Scientist: A proline near the start of the target's chain sits in the middle of this site, on a strand next to a helix. The target is an S4-like RNA binding protein from Mycoplasmatota, possibly just one domain of it, and the binder is a nanobody, numbered sequentially along its chain.

Target: MELPIKTESIKISQVLKMCNIVETGGQSKMFLENNVVTINGKRTISKSSKARPGDFIWINDKEVIEIVEVY

Starting nanobody: EVQLVESGGGVVQPGGSLRLSCVASRIISSIKTMAWYRQTPGNQRDWLATIYANDNTLYADSVKGRFTVSRDNAKNTVYLQMNSLRPEDTALYYCRDLWRKYWGQGTLVTVSS

The predicted pose of the binder on its target:
């Protein structure tokens, strides 16, 4: 799945919300604690961790989200 | 395979409005993140707008304030409302499913002075 952004970076909590995986920031924290989420292979549990265009986010080694830049 | 069918293109005077539709014609459980693009002859497709799975929207600066993307999930349809049209908006307009990376066939918009 491609997730377009116009900014330099995006928080993982916002990625989860934009993909409709969670509805709130509290749900983001719980999701990251209870699921294996990586940004470019690095496990993240902080909802404020950032991804940038070209980054890949993996969820439980099954679903992949590619951050893409749009103008 | 998902088929995307755009409609609503046509000829309109500058300052006019058009509403484009994009219907997913195959059975999908839901449409997710969808985008609109346009293309003029000899150029790459330009991104215009995205509607995310959570209904948040993002617009290219060239169309922000004039174009509005929306959807009706019950109809598997995404819309592009185009207002204050200019001759430079003349193009072939495409929708794209960003989850499955499918393109529609396009609908032509001509804004003639």
């Amino acid at each position: 799945m491609e997730l377009p952004i116009k900014t330099e970076s995006i928080k993982i909590s916002q990625v989860l919300k934009m993909c409709n995986i969670v509805e709130t920031g509290g749900q983001s924290k719980m999701f990251l604690e209870n699921n294996v989420v990586t940004i470019n292979g690095k496990r993240t549990i902080s909802k404020s961790s950032k991804a940038r265009p070209g980054d890949f986010i993996w969820i439980n080694d099954k679903e992949v989200i590619e951050i893409v830049e749009v103008y | 395979e998902v088929q995307l069918v755009e409609s609503g293109g046509g000829v309109v005077q500058p300052g006019g409005s058009l509403r484009l539709s994009c219907v997913a014609s195959r059975i999908i459980s839901s449409i997710k993140t969808m985008a609109w693009y346009r293309q003029t002859p000899g150029n790459q497709r330009d991104w215009l707008a995205t509607i995310y799975a959570n209904d948040n929207t993002l617009y290219a600066d060239s169309v922000k304030g004039r174009f509005t993307v929306s959807r009706d999930n019950a109809k598997n349809t995404v819309y592009l409302q185009m207002n204050s049209l200019r001759p430079e908006d003349t193009a072939l307009y495409y929708c794209r499913d960003l989850w499955r990376k499918y393109w529609g066939q396009g609908t032509l918009v001509t804004v003639s002075s």

Colleague: Every structure and outcome here comes from a prediction, so real binding may differ. That proline is the target's P4, touched by the binder's T50, Y52 and L98. CDR2 also meets the target's helix at K17, M18 and C19, while CDR3 lies along its M1 and E2.

Scientist: Each round is compared with the parent, the best design so far. What does W99L do in CDR3?

Colleague: Predicted affinity falls sharply. The binder's W99 rests against the target's M1, and with leucine the model finds no reliable binding pose. Losing the broad ring may matter in this parent, though that doesn't establish a general need for tryptophan.

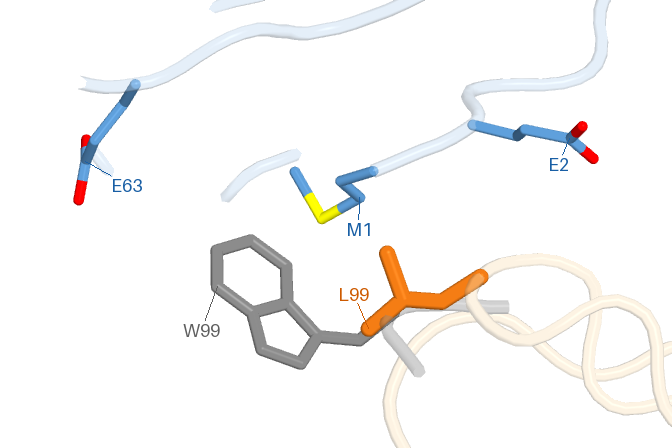
W99L near the target's M1, E2 and E63, with the old side chain gray, the new one orange and target residues blue. These views use one predicted model apiece and draw its polar contacts as dashes; some don't hold up in repeat predictions, and the text doesn't count them.

Scientist: And next door, L98K?

Colleague: The predicted effect is strongly negative. L98 packs against the target's P4 and forms a backbone hydrogen bond with its E2. The variant has no dependable pose, perhaps because a charged lysine is a poor partner for the nonpolar proline ring.

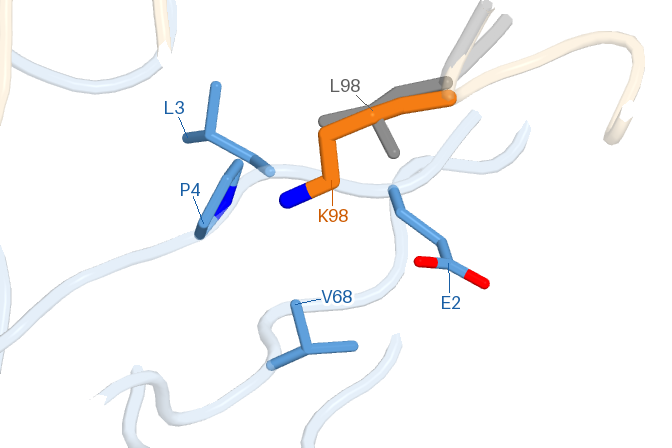
L98K laid onto the earlier pose, beside the target's E2, L3 and P4.

Scientist: What about L58H, in CDR2?

Colleague: The modelled interface deteriorates badly. Leucine lies against the target's I5 and K6, whereas the histidine variant can't be placed with confidence. A flat, polar ring probably suits that spot less than a branched hydrocarbon.

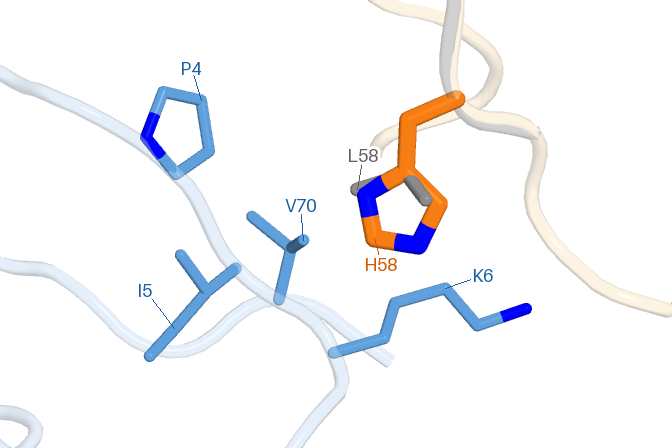
L58H laid onto the earlier pose, near the target's I5, K6 and V70.

Scientist: How does Y59E+W99G fare?

Colleague: There is a large fall in predicted affinity, and no convincing pose. In CDR2, Y59 hydrogen-bonds through its backbone to the target's K6, which glutamate could do too. Glycine removes the side chain covering the target's M1 and may loosen CDR3, but the pair doesn't separate the causes.

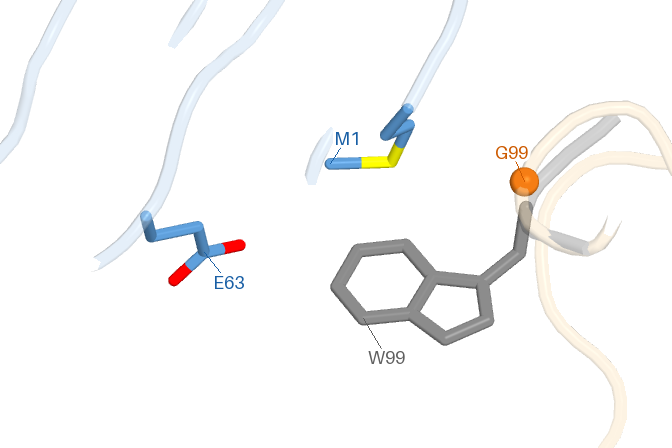
W99G laid onto the earlier pose, with the target's M1 and E63.

Scientist: Suppose both positions carry rings, with L58Y+W99H?

Colleague: The predicted effect is heavily negative, and the pose is uncertain. Tyrosine may crowd the target's I5 and K6, where leucine fits, and histidine offers its M1 less surface than tryptophan. Either could be responsible.

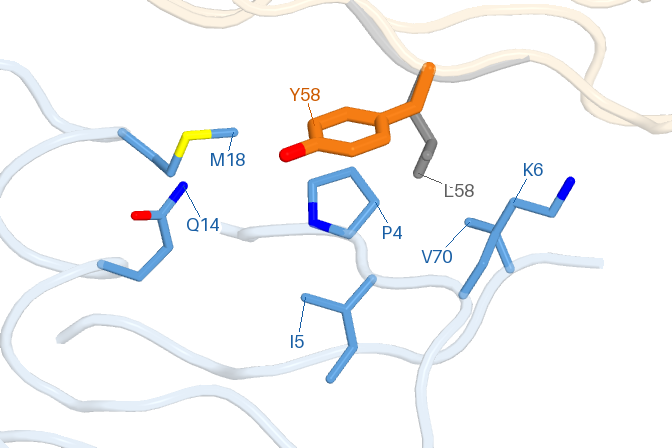
L58Y laid onto the earlier pose, near the target's P4, I5 and K6.

Scientist: What happens with Y52R+N54H in CDR2?

Colleague: Predicted affinity falls steeply. Y52 nestles against the target's L3, P4 and M18 and hydrogen-bonds to the P4 backbone. N54 touches the target's K17 and M18 and hydrogen-bonds to their backbones. No reliable pose remains, plausibly because these closely fitted positions take poorly to a new charge or shape.

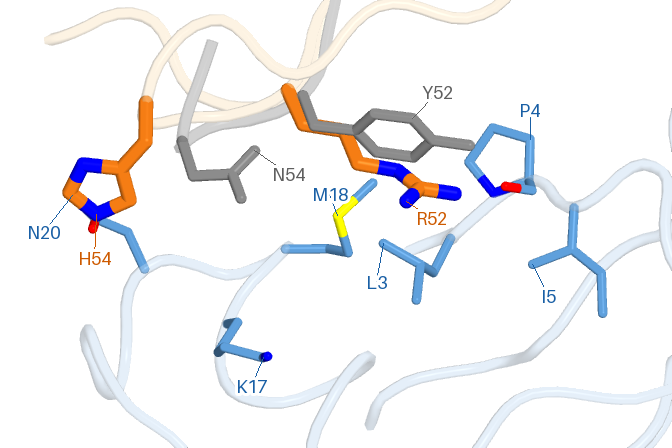
Y52R+N54H laid onto the earlier pose, with the target's L3, P4, K17 and M18.

Scientist: And Y59N by itself?

Colleague: The modelled interface is essentially unchanged, so the starting design remains the parent. Asparagine keeps the hydrogen bond to the target's K6. That bond uses the binder's backbone, which likely explains why the ring is dispensable.

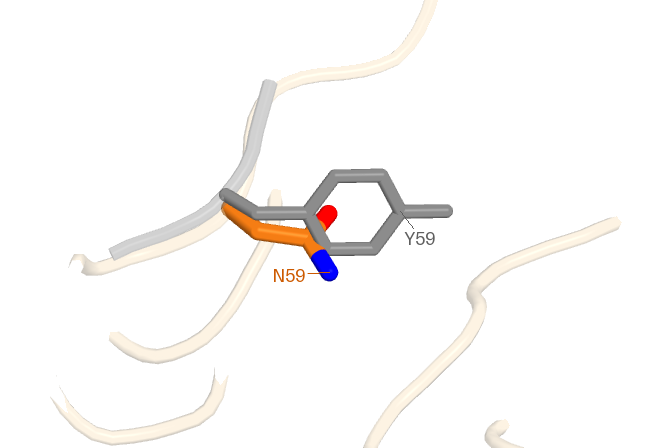
Y59N, with no target residue close enough to be drawn.

Scientist: What about a mutation in each loop, T33F+N56D+W99Y?

Colleague: Predicted affinity rises, and this becomes the parent. In CDR1, T33 only grazes the target's P4, whereas F33 packs against its M1 and C19. Y99 keeps the M1 contact and adds packing and a hydrogen bond with the target's E63. In CDR2, D56 merely brushes the target's Q14 and M18, where N56 leans on M18. The added contacts could outweigh that loss, but no mutation can be credited alone.

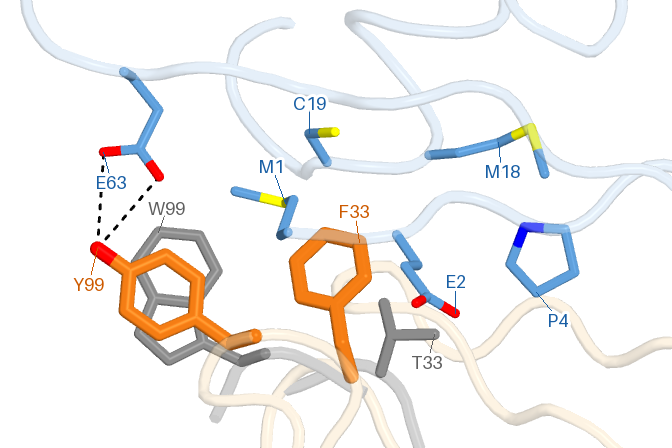
T33F and W99Y beside the target's M1, P4, C19 and E63.

Scientist: From that parent, Y52F+N54R?

Colleague: The modelled interface deteriorates severely, with no trustworthy pose. Phenylalanine keeps the ring but lacks the hydroxyl that can bond to the target's P4 backbone. Arginine replaces a compact hydrogen-bonding residue with a long positive one beside the target's K17. Both are plausible costs.

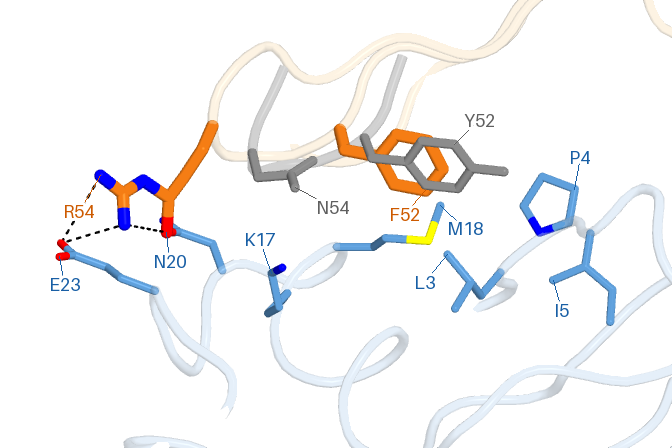
Y52F+N54R near the target's L3, P4, K17 and M18.

Scientist: How does A53Q+N54Q+L98Y come out?

Colleague: Predicted affinity falls a long way. In the parent, A53 of CDR2 touches the target's C19 and, like N54, bonds backbone to backbone with its M18, while L98 covers its P4. All three side chains grow, so crowding is a reasonable guess, but there is no firm pose to confirm it.

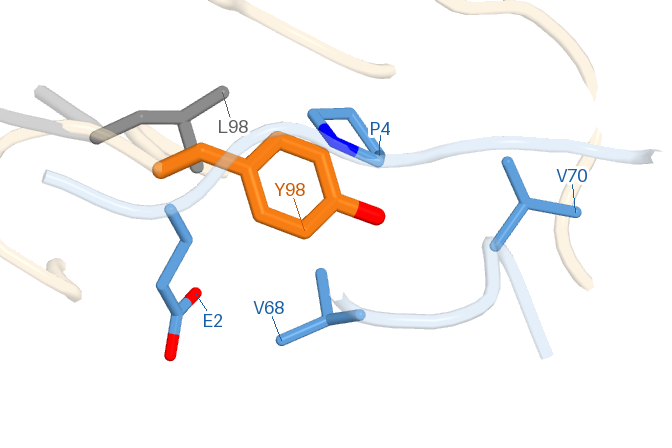
L98Y near the target's E2, P4, V68 and V70.

Scientist: And F33L+Y99N?

Colleague: The predicted effect is positive, giving a new parent. L33 keeps the target's M1 and exchanges C19 for L3, a natural hydrophobic partner. N99 still touches M1 but gives up the target's E63, and the binder's K101 regains its starting salt bridge with the target's E2. The shares of the two mutations are unknown, but position 99 evidently can do without a ring here.

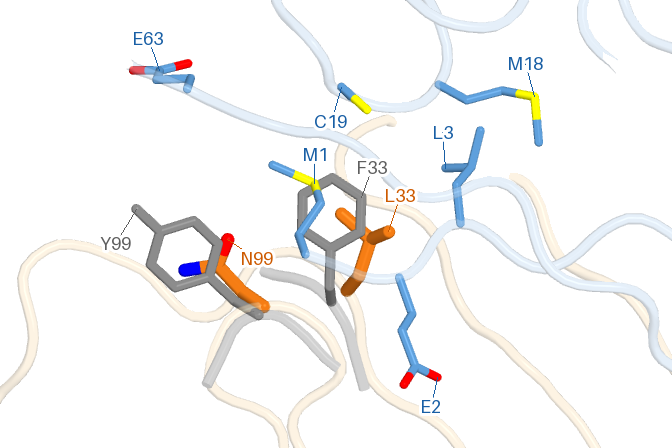
F33L+Y99N with the target's M1, E2, L3, C19 and E63.

Scientist: What does Y52W+A53K do?

Colleague: It brings a steep fall in predicted affinity and leaves no credible pose. Tryptophan is bulkier than the tyrosine fitted among the target's L3, P4 and M18, and lysine puts length and charge where alanine meets its C19. Either might disturb the nearby hydrogen bonds.

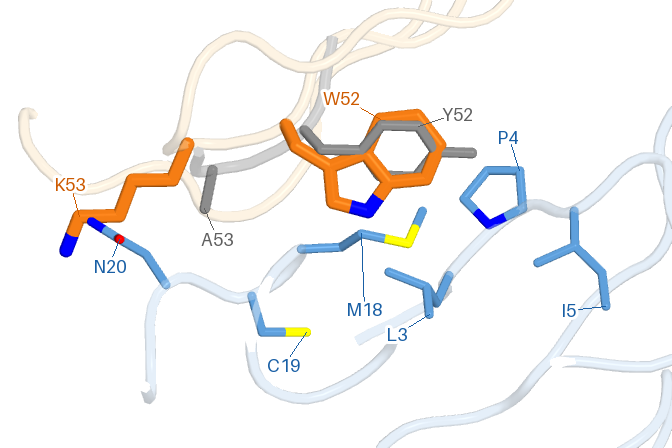
Y52W+A53K laid onto the earlier pose, near the target's L3, P4, M18 and C19.

Scientist: What about N54T+D56Q?

Colleague: The modelled interface deteriorates, though less drastically. T54 still touches the target's K17 and M18 but loses the hydrogen bonds to their backbones. Q56 gains one to the target's Q14. The binder's A53 slips off the target's C19 and, along with the binder's K32, meets its N20. The new contacts apparently don't repay the lost backbone bonds.

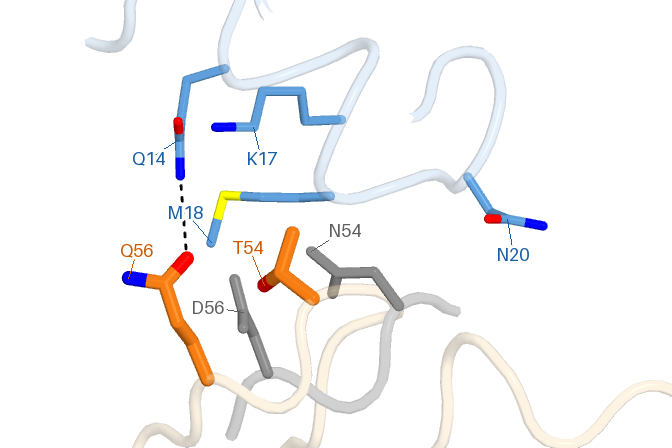
N54T+D56Q beside the target's Q14, K17, M18 and N20.

Scientist: And L33V+Y52R+L58E together?

Colleague: The predicted effect is strongly negative. The nanobody adopts a different pose, with V33 against the target's N40 and F56, and E58 in a salt bridge with its K42. The binder's R52 pairs with the target's D55 but sits near the like charge of the target's own R52. Charging two residues that covered nonpolar surface probably undermines the original pose.

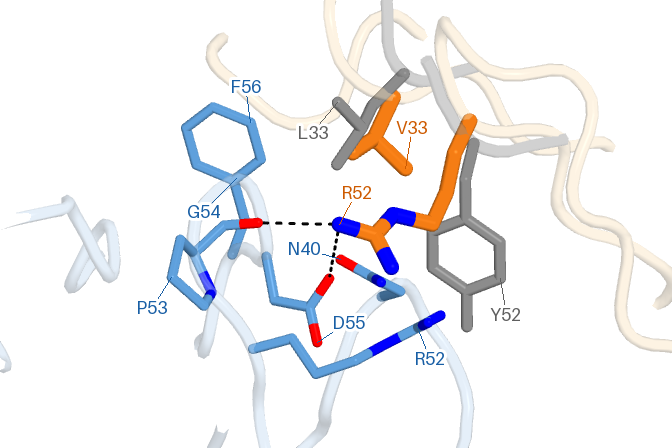
Y52R and L33V, with the old binder laid onto the new pose, near the target's N40, R52, D55 and F56.

Scientist: What does Y52L do alone?

Colleague: Predicted affinity falls sharply, and the model can't settle on a pose. Leucine is hydrophobic, but it has neither tyrosine's flat ring for the target's L3, P4 and M18 nor its hydroxyl for the P4 backbone. Nonpolar character alone seems insufficient.

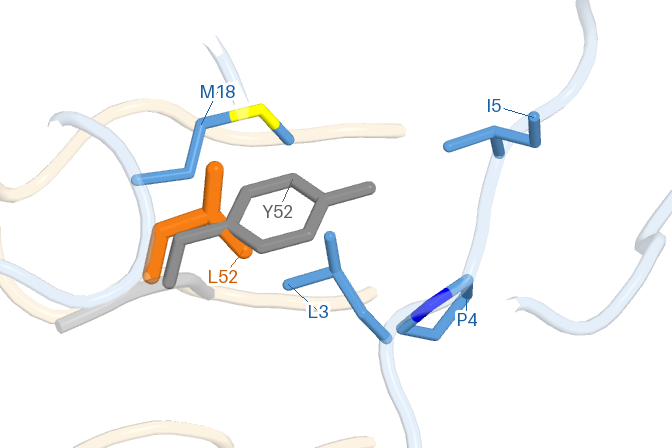
Y52L laid onto the earlier pose, with the target's L3, P4, I5 and M18.

Scientist: How about L33T+Y59F?

Colleague: Predicted affinity holds about level, and the parent stays. T33 only skims the target's M1 and E2, where leucine packs against M1 and L3, and F59 keeps the backbone bond to its K6. The binder's K101 loses its salt bridge with E2, while its N54 gains contact with the target's N20. These changes don't clearly explain the even result.

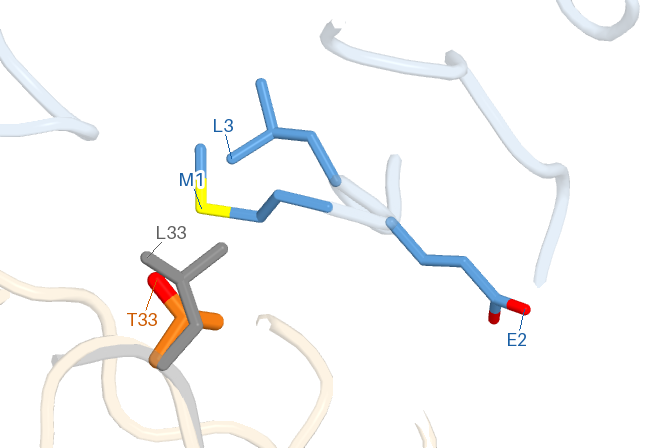
L33T near the target's M1, E2 and L3.

Scientist: And L33I?

Colleague: The modelled interface improves, and the mutation is kept. Isoleucine stays against the target's M1 but loses leucine's contact with L3, so the contacts don't account for the gain. Its branching near the backbone may hold CDR1 in a more suitable shape.

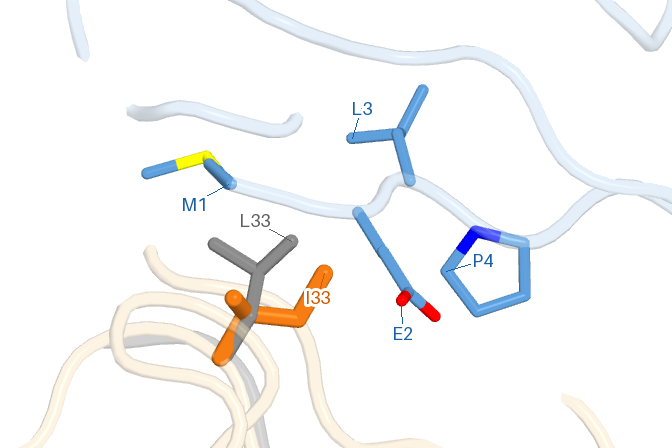
L33I near the target's M1, E2, L3 and P4.

Scientist: Which design is best overall?

Colleague: That one, carrying T33I+N56D+W99N relative to the start. Its predicted affinity is far higher, and its interface is modelled with confidence.

Final nanobody: EVQLVESGGGVVQPGGSLRLSCVASRIISSIKIMAWYRQTPGNQRDWLATIYANDDTLYADSVKGRFTVSRDNAKNTVYLQMNSLRPEDTALYYCRDLNRKYWGQGTLVTVSS

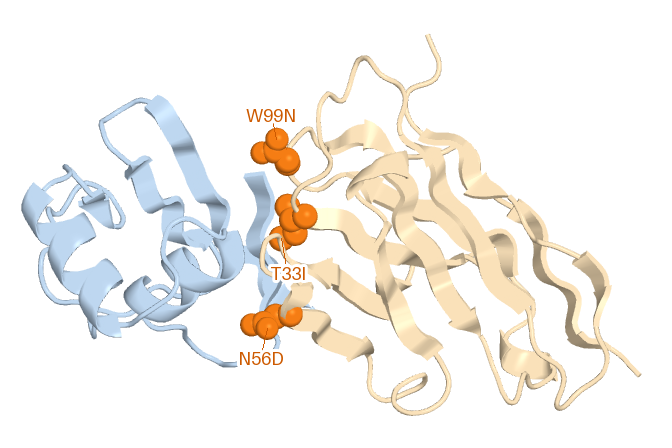
The final complex, with the target pale blue, the binder pale orange and side chains that differ from the start as orange spheres.

Scientist: So what does this target want from a binder?

Colleague: The predictions favor nonpolar cover for its first strand, secured by hydrogen bonds to its backbone. Single mutations support keeping the binder's Y52 against the target's L3, P4 and M18, L58 against I5 and K6, and L98 against P4. A small A53 and a hydrogen-bonding N54 appear to suit the helix, although they change only alongside other mutations.

Beside the target's M1, the predictions favor isoleucine at binder position 33, accompanied by asparagine at 99. That position seems to depend on context, since leucine fares badly there in the starting design. Position 59 works through its backbone and accepts tyrosine, asparagine or phenylalanine, while D56 makes no notable contact.

The remaining contacts are never mutated directly: the binder's T50 on P4, framework W47 on K6, V70 and Y71, and salt bridges from D61 to K6, R96 to E2, and K101 to E2 and E66. The predictions favor leaving charge at those edges, and avoiding new charge or bulk at binder positions 52, 53, 54, 58 and 98.